# Tuning a nanobody against a Thermoplasmata PH domain protein

Our target was a bacterial Pleckstrin homology domain-containing protein from Thermoplasmata: MGLTKKDLTVDDEGIIIDHSLVSLTLPYSEIEDAVLVDEESFKLGHVVSGEKTDRRYIGKYVNSAFGIYTMYAYADVPKFIVVTYGGGKTLVFNLPTVSATEKTAEKMGAVSE

Our starting binder was a nanobody, numbered here sequentially along the chain: QVQLQESGGGLVQAGGSLRLSCAASGRGLRPIVWGWFRQAPGKEREFVTAIIGISDSTNYADSVKGRFTISRDNAKNTAYLQMNSLKPEDTAVYYCAGFKGKISSRESSYAYWGQGTQVTVSS

Backbone model:
């Protein structure tokens, strides 16, 4: 068992993802909307680049709803925060547990669906 | 767009307390920063307090420190202003405001505004 480095932060400044497959810094001023959804509310689509495994969804994905979008999620957590930013771009992410994902969504002002 | 609606204003005796509420509704990300401003008759609108939603860090105008407390309920999309030890000079229309950025006492930073609720403190 190795140490797990925290690659995603949601703090007073915004959302920061610092991972080899996804690097993104999102101030809240660039965020247009955020919605907490369950996994049945959208389809992952196809991997354009990155990984899709039993443990993780990380990279650039494409589906009919979002087009090309950024994914950073744990595959076994069936809740997602869908962020619209920068004039129509989409980030989909979650945290290692359902509870952490829900609490983060509430703190950042996301709407539940 | 996000809409803000204040409630809880009214008439109260000096030394009394009131709790104001500000509910957010509509489309879009709810405020990261929630603020309260107030405007007394014939005066410019002034900053009262603000809270930033991730850390719950707060900022208070000197005139209300120790008497007023800002808080919020994430699940209800609502911010609150608990006003204790009220004085006649607290008489004003109180406005809820919000925006997506860093905590600020500047009126110009705030993008969303409620219509205001009257607080009147009699001596």
């Amino acid at each position: 068992m190795g140490l797990t480095k925290k690659d995603l932060t949601v703090d007073d400044e915004g959302i920061i993802i610092d991972h080899s497959l996804v690097s993104l810094t999102l101030p809240y001023s660039e965020i247009e909307d955020a919605v907490l959804v369950d996994e049945e509310s959208f389809k992952l689509g196809h991997v354009v680049s990155g990984e899709k495994t039993d443990r993780r969804y990380i990279g650039k994905y494409v589906n009919s709803a979002f087009g090309i979008y950024t994914m950073y999620a744990y595959a076994d957590v069936p809740k997602f925060i869908v962020v619209t930013y920068g004039g129509g771009k989409t980030l989909v992410f979650n945290l290692p547990t359902v509870s952490a994902t829900e609490k983060t969504a509430e703190k950042m002002g996301a709407v539940s669906e | 767009q996000v809409q803000l609606q204040e409630s809880g204003g009214g008439l109260v005796q000096a030394g009394g307390s009131l709790r104001l509420s500000c509910a957010a509704s509509g489309r879009g990300l709810r405020p990261i920063v929630w603020g309260w401003f107030r405007q007394a008759p014939g005066k410019e609108r002034e900053f009262v307090t603000a809270i930033i939603g991730i850390s719950d860090s707060t900022n208070y105008a000197d005139s209300v420190k120790g008497r007023f407390t800002i808080s919020r309920d994430n699940a209800k999309n609502t911010a609150y202003l608990q006003m204790n030890s009220l004085k006649p000079e607290d008489t004003a229309v109180y406005y809820c405001a919000g925006f997506k950025g860093k905590i600020s006492s500047r009126e110009s930073s705030y993008a969303y505004w409620g219509q205001g609720t009257q607080v009147t403190v009699s001596s």

Let's begin with the site. The nanobody's CDR1 loop lay against target Tyr28, Ile31, Ala34, Met108 and Gly109. CDR2 reached from the target's acidic Asp11 and Asp12 across to the helix carrying Lys107, while CDR3 met target Glu13, Tyr28 and Ile31.

Nobody measured binding here; every structure and outcome was computed. Each trial made one or more swaps in the best design so far, which I'll call the reference.

## Trial 1: G28L+K100D+K102I

Following G28L+K100D+K102I, the nanobody was predicted to bind far more weakly, and it could not be placed reliably on the target. Binder Lys100 had rested against target Tyr28 and hydrogen-bonded to the Ile31 backbone, while binder Lys102 had formed a salt bridge with target Glu13. Binder Gly28 had only grazed the surface. Losing both lysines beside an acidic site plausibly hurt, but we can't separate the swaps.

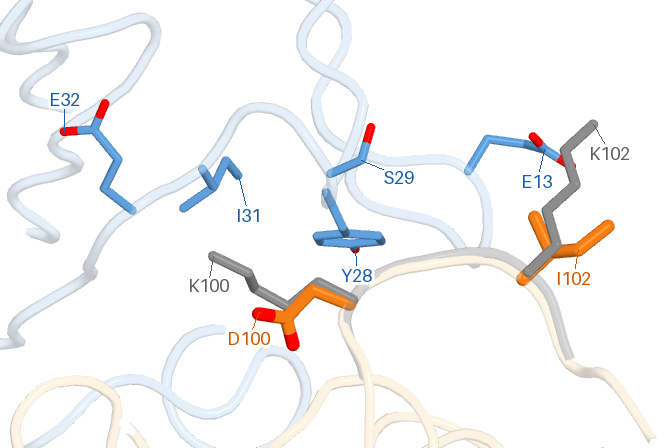
K102I and K100D on the reference pose near target Glu13, Tyr28 and Ile31, with old side chains gray, new ones orange and target residues blue. The close-ups each come from a single predicted structure, whose polar contacts are dashed; the text goes by what most predictions agree on, which may be fewer bonds.

## Trial 2: I54A

For I54A, the computed effect on binding was strongly unfavorable. Binder Ile54 had nestled among target Val10, Asp11, Asp12, Tyr28, Lys107 and Met108. With alanine, no convincing complex emerged, probably because a methyl group was too small to fill that space.

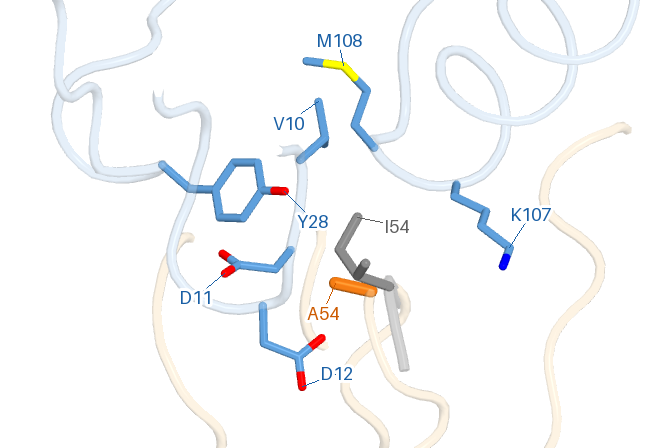
I54A on the reference pose, among target Val10, Tyr28, Lys107 and Met108.

## Trial 3: I52S+G53N+K100R

Benchmarked against the reference, I52S+G53N+K100R ranked higher for predicted binding and became the new reference. In CDR2, Ser52 hydrogen-bonded to target Asp12, where isoleucine had only packed, and Asn53 turned a glancing contact with target Lys107 into packing and a hydrogen bond to its backbone. In CDR3, Arg100 bonded to the backbone of target Met108, replacing lysine's contacts with Tyr28 and Ile31. Binder Leu29 also traded target Gly109 for Asp33.

A hydroxyl suits a carboxylate better than a hydrocarbon does, although any of these swaps might have supplied the gain.

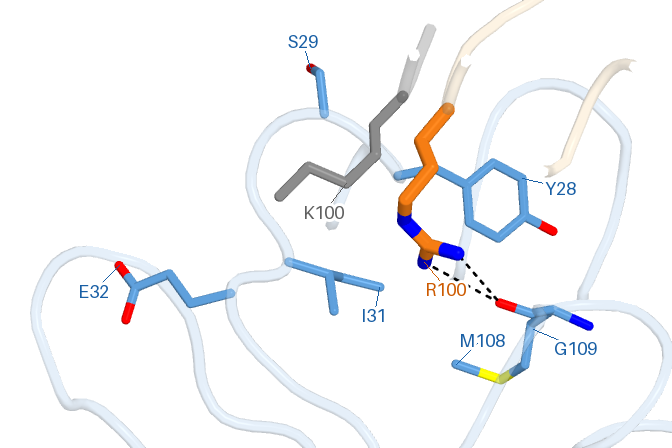
K100R beside target Tyr28, Ile31 and Met108.

## Trial 4: S55K+S57G+R100A

Introducing S55K+S57G+R100A sharply decreased predicted affinity and left the binding position uncertain. In CDR2, Ser55 had hydrogen-bonded to target Asp12 through side chain and backbone, while Ser57 had just brushed it. Lysine may have been too long to replace Ser55 despite its attractive charge, and Ala100 had no way to reproduce arginine's bond to target Met108.

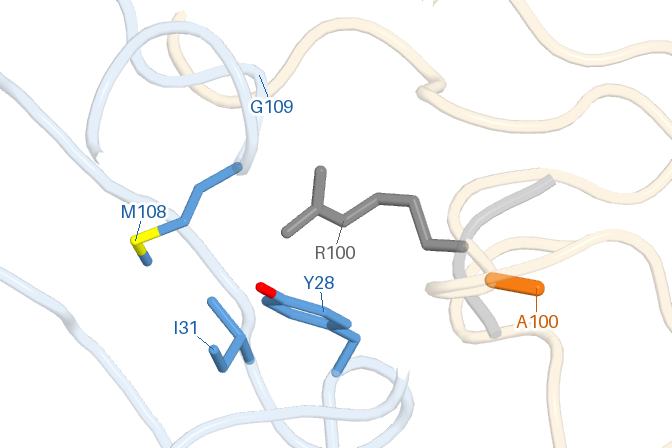
R100A near target Tyr28 and Met108.

## Trial 5: S52I+N53G+S55D

After S52I+N53G+S55D, the nanobody was expected to bind much more weakly, with no dependable fit. The first two swaps restored starting residues, removing side chains that had bonded to target Asp12 and Lys107. The third put a carboxylate where binder Ser55 had met target Asp12, so charge repulsion probably added to the damage.

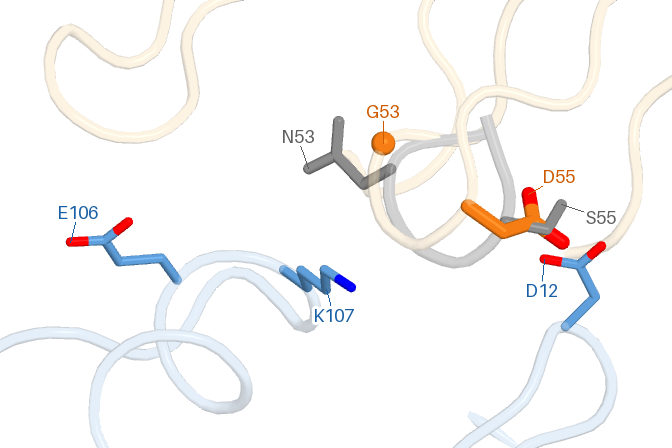
N53G and S55D on the reference pose, near target Asp12 and Lys107.

## Trial 6: I32N+I54D+S55D

The modelled effect of I32N+I54D+S55D on binding was highly unfavorable, and no trustworthy pose appeared. Binder Ile32 had covered target Tyr28 and Met108, and asparagine offered a more polar surface. Meanwhile, binder Ile54 and Ser55 both became acids where they had faced target Asp12. Either mismatch could have mattered.

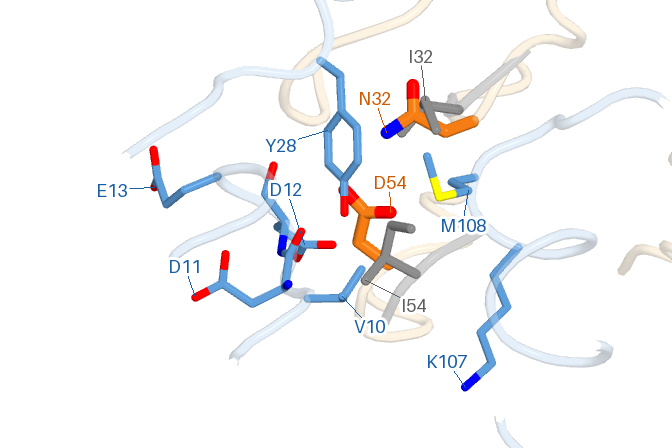
I54D and I32N on the reference pose, near target Asp11, Asp12, Tyr28 and Met108.

## Trial 7: I32V

Set against the reference, I32V ranked far higher for predicted binding and was carried forward. This CDR1 residue still packed against target Tyr28 and Met108, and binder Arg100 now leaned on target Tyr28 too. Perhaps trimming one carbon let the neighboring loops settle while preserving the hydrophobic contact. Still, the contacts only partly explained so large a gain.

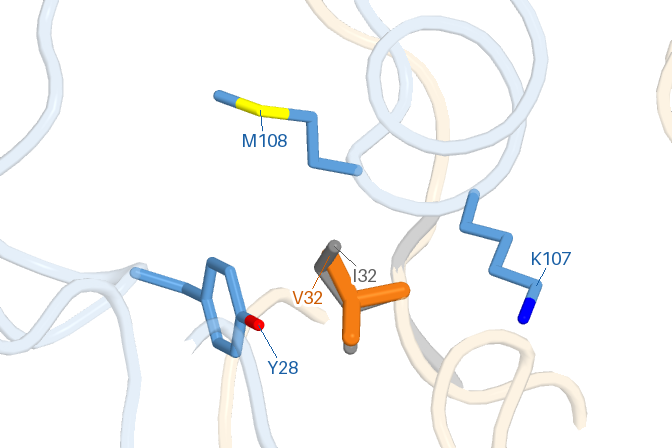
I32V beside target Tyr28, Lys107 and Met108.

## Trial 8: L29I+S52E+I54F

Introducing L29I+S52E+I54F greatly decreased computed affinity, and the nanobody adopted a different pose. Binder Phe54 left isoleucine's old site for target Val35, Val37, Phe66 and Val82. Binder Glu52 only skimmed target Glu40 and Ser41, and binder Ile29 hardly reached target Asp33. An acid facing target Asp12, together with a bulky ring nearby, may have dislodged CDR2.

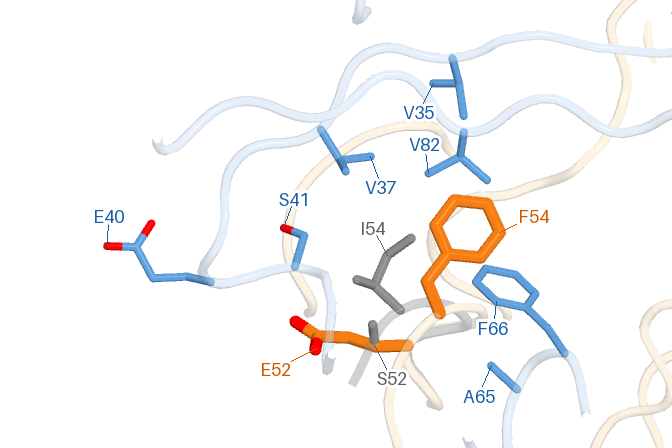
I54F and S52E, with the binders superimposed, near target Val35, Val37, Glu40 and Phe66.

## Trial 9: S109D

Following S109D, the nanobody was predicted to bind about as strongly as before, so the reference stayed. Neither residue at this CDR3 position made lasting contact with the target. The backbone bond from binder Ser55 to target Asp12 disappeared at no evident cost.

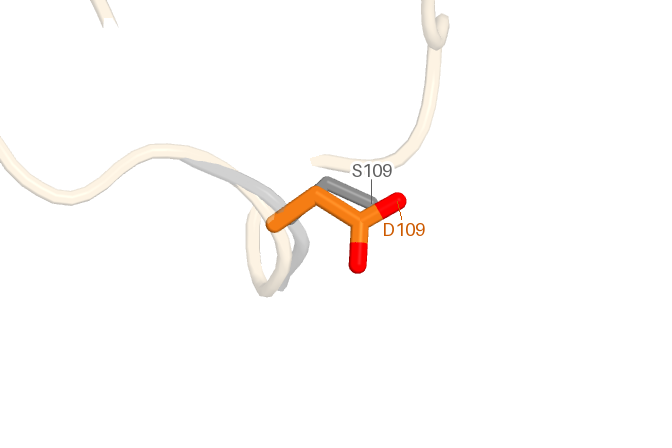
S109D, with no target residue near enough to draw.

## Trial 10: L29I

For L29I alone, the predicted effect on binding was unfavorable. In CDR1, leucine had lain against target Ile31, Asp33 and Ala34; isoleucine kept the latter pair but exchanged Ile31 for Gly109. Since these side chains are isomers, the position of the branch probably mattered.

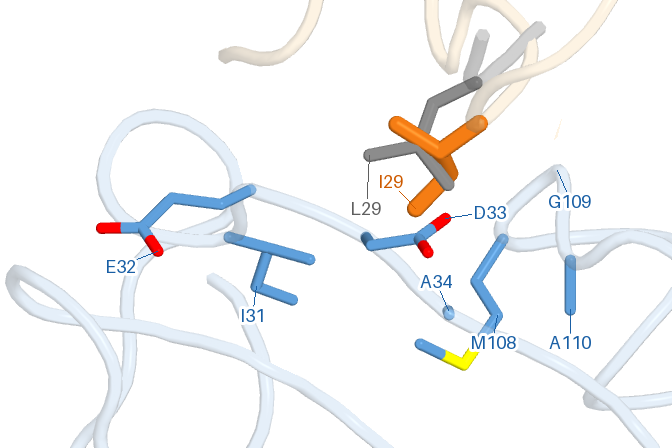
L29I among target Ile31, Asp33, Ala34 and Gly109.

## Trial 11: R106S

Benchmarked against the reference, R106S ranked about equally for modelled binding and was not kept. This CDR3 position had no persistent target partner before or after, which suggested that its charge contributed little.

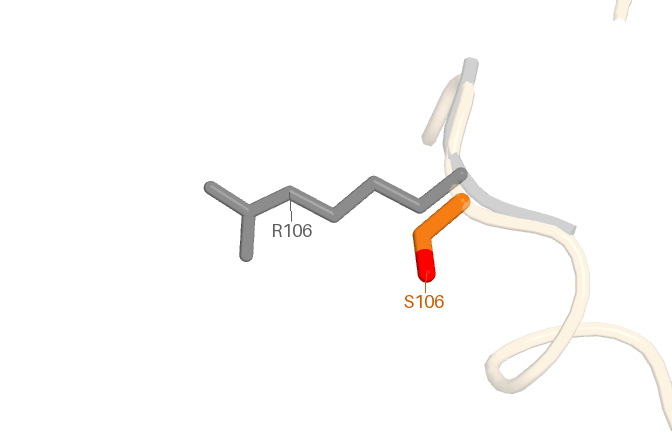
R106S, with no target residue within drawing distance.

## Trial 12: R30K

Introducing R30K left predicted affinity essentially unchanged, and the reference stood. Both residues at this CDR1 position touched target Gly109 and hydrogen-bonded to it backbone to backbone, a bond that needs no particular side chain.

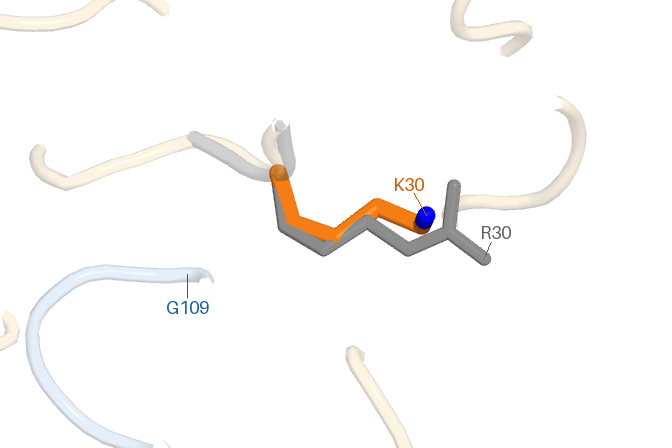
R30K beside target Gly109.

## Trial 13: G28L+R30N+S55R

With G28L+R30N+S55R, computed binding was far weaker, and the complex was poorly defined. Binder Gly28 had brushed target Val111, and binder Arg30 had bonded to target Gly109. Leucine might have restricted CDR1, while arginine might have been too long to replace binder Ser55 against target Asp12. Neither possibility was tested alone.

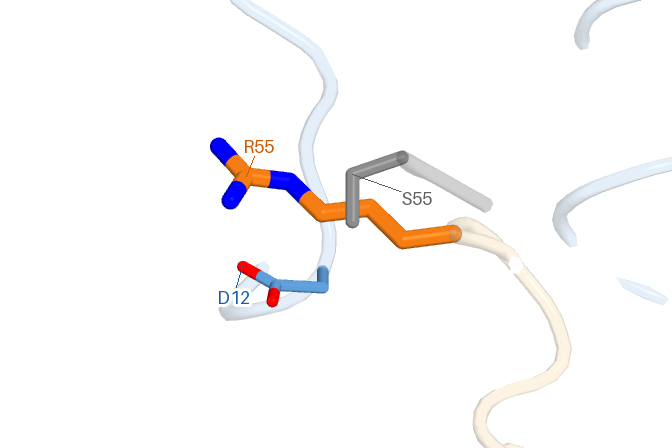
S55R beside target Asp12.

## Trial 14: L29T+V32R+R100V

The expected effect of L29T+V32R+R100V on binding was severely unfavorable, with no credible placement. Threonine shortened the binder side chain that had reached target Ile31, and arginine put bulk and charge where valine had met target Tyr28 and Met108. Binder Val100 also lacked the donor that had bonded to the target's Met108 backbone. All could have contributed.

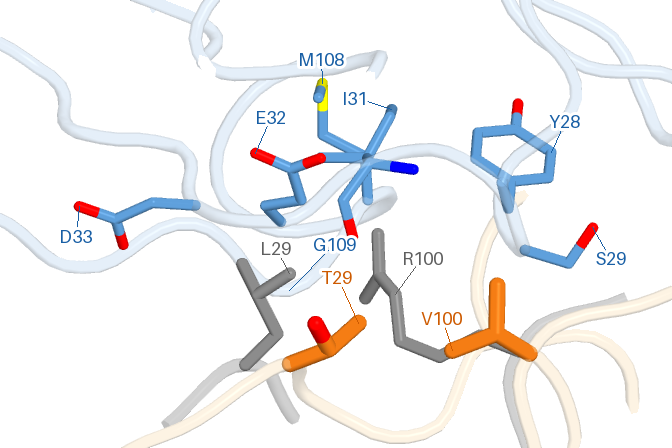
L29T and R100V on the reference pose, near target Tyr28, Ile31, Asp33 and Met108.

## Trial 15: L29P+V32Y+S55E

Compared with the reference, L29P+V32Y+S55E ranked far lower for predicted binding and gave no clear interface. Proline may have distorted CDR1 where leucine had met target Ile31. Tyrosine probably crowded valine's place against target Tyr28 and Met108, and glutamate replaced a hydrogen-bond donor to target Asp12 with a like charge.

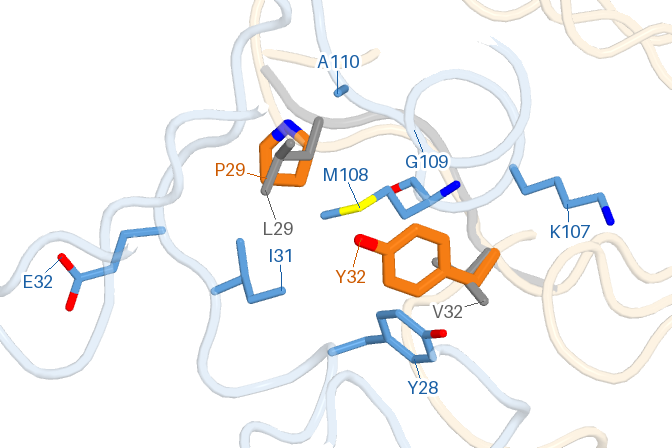
L29P and V32Y on the reference pose, near target Tyr28, Ile31 and Met108.

## Trial 16: N53D+I54V+S55Y

Putting N53D+I54V+S55Y into CDR2 steeply decreased modelled affinity, leaving the pose unresolved. Aspartate lacked asparagine's ability to donate a bond to the target's Lys107 backbone. Valine offered less packing surface toward target Tyr28, and tyrosine's hydroxyl probably overshot target Asp12. Their separate costs remained unknown.

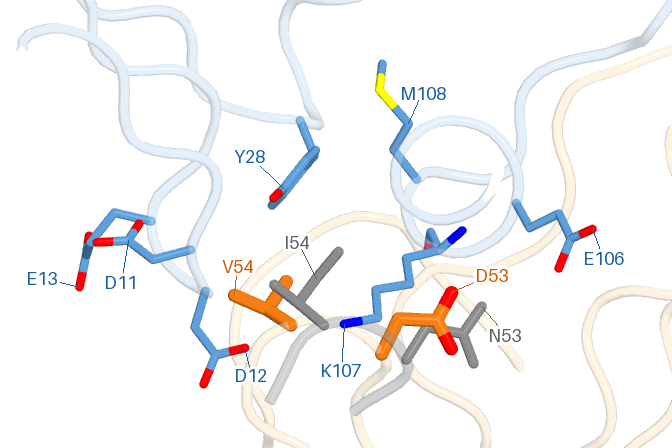
I54V and N53D on the reference pose, near target Asp12, Tyr28 and Lys107.

## Trial 17: R30K+N53G+R100T

Following R30K+N53G+R100T, the nanobody was predicted to bind much more weakly and found no reliable position. Remember that R30K alone had been neutral. Suspicion therefore fell on losing binder Asn53, which had held target Lys107, or binder Arg100, which had engaged target Tyr28 and Met108, or both.

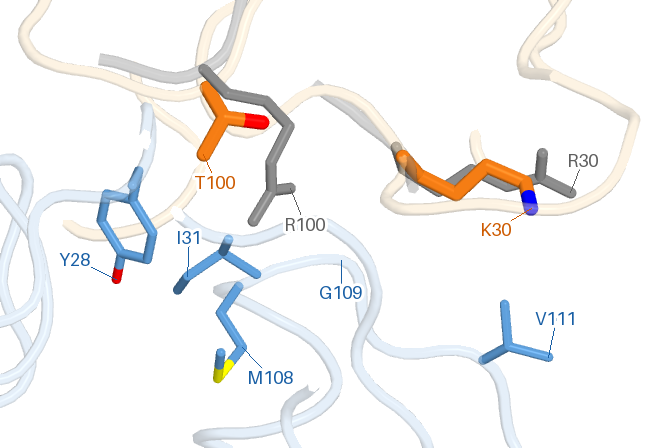
R100T and R30K near target Tyr28, Met108 and Gly109.

## Trial 18: I54Y

For I54Y, the computed effect on binding was strongly unfavorable. Tyrosine kept isoleucine's partners, added packing against target Val10 and Met108, and hydrogen-bonded to target Tyr28 and the Asp11 backbone. But notice the price: binder Ser52 and Ser55 lost their bonds to target Asp12. Accommodating the ring apparently disturbed neighbors that mattered more.

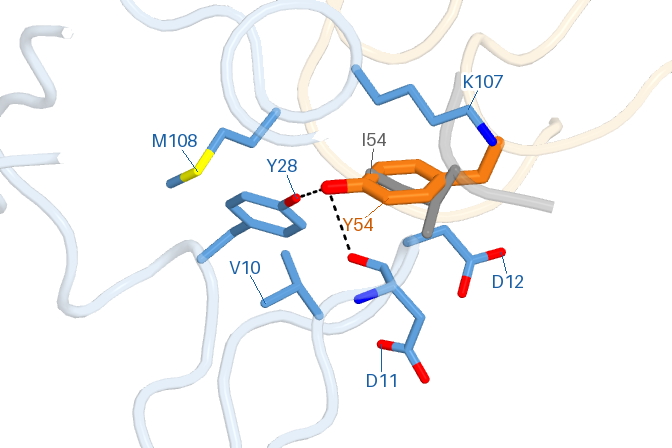
I54Y among target Val10, Asp11, Asp12, Tyr28 and Met108.

## Trial 19: R30G+W34T+S109D

Benchmarked against the reference, R30G+W34T+S109D ranked higher for predicted binding and replaced it. Binder Gly30 gave up packing against target Gly109 but kept the backbone bond. Binder positions 34, in CDR1, and 109 had no stable target contact before or after.

Elsewhere, binder Arg27 gained a salt bridge to target Glu113, binder Ile54 reached target Met108, and binder Arg100 bonded to the target's Tyr28 backbone. In exchange, binder Asn53 lost its bond to target Lys107, and target Asp12 lost its packing with Ile54 and its bond to the Ser55 backbone. The loops may have readjusted. S109D alone had been neutral, but no single swap could be credited.

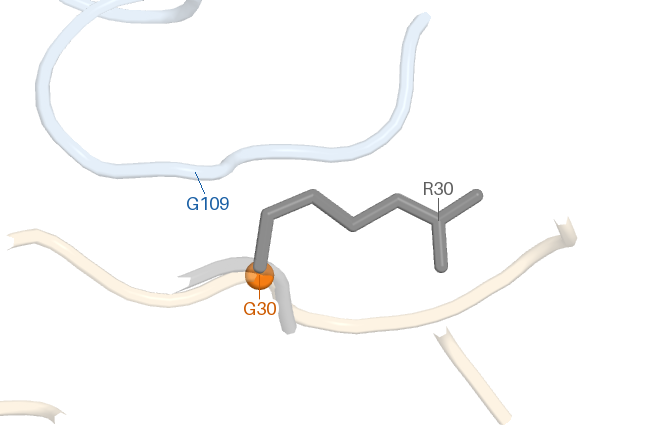
R30G beside target Gly109.

## What this target wants from a binder

The best design carried R30G+I32V+W34T+I52S+G53N+K100R+S109D: QVQLQESGGGLVQAGGSLRLSCAASGRGLGPVVTGWFRQAPGKEREFVTAISNISDSTNYADSVKGRFTISRDNAKNTAYLQMNSLKPEDTAVYYCAGFRGKISSRESDYAYWGQGTQVTVSS

It ranked far above the start for predicted binding, with a confidently modelled interface.

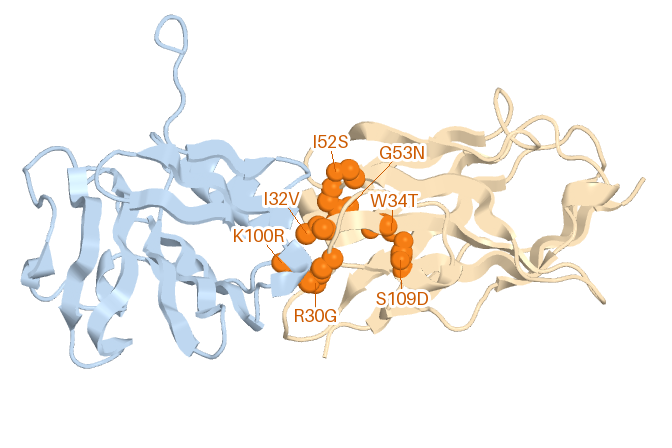
The final complex, with the target pale blue, the binder pale orange and side chains changed from the start as orange spheres.

So what should you take home? The predictions favored closely fitted aliphatic side chains on the binder: leucine at 29 against target Ile31, Asp33 and Ala34, with valine at 32 and isoleucine at 54 against target Tyr28 and Met108. Single swaps supported each of these choices.

Around that core, they favored small hydrogen-bond donors at binder 52 and 55 for target Asp12, asparagine at 53 against target Lys107, and arginine at 100 for the target's backbone. Binder Arg27 and Lys102 paired with target Glu113 and Glu13, while binder position 30 contributed through its backbone. The polar preferences were less certain, resting on contacts and combined swaps.

The predictions argued most directly against alanine or tyrosine at binder 54 and isoleucine at 29. More tentatively, they favored keeping acids out of binder positions 52 to 55, keeping bulk away from 32 and 55, and avoiding short or acidic replacements at 100.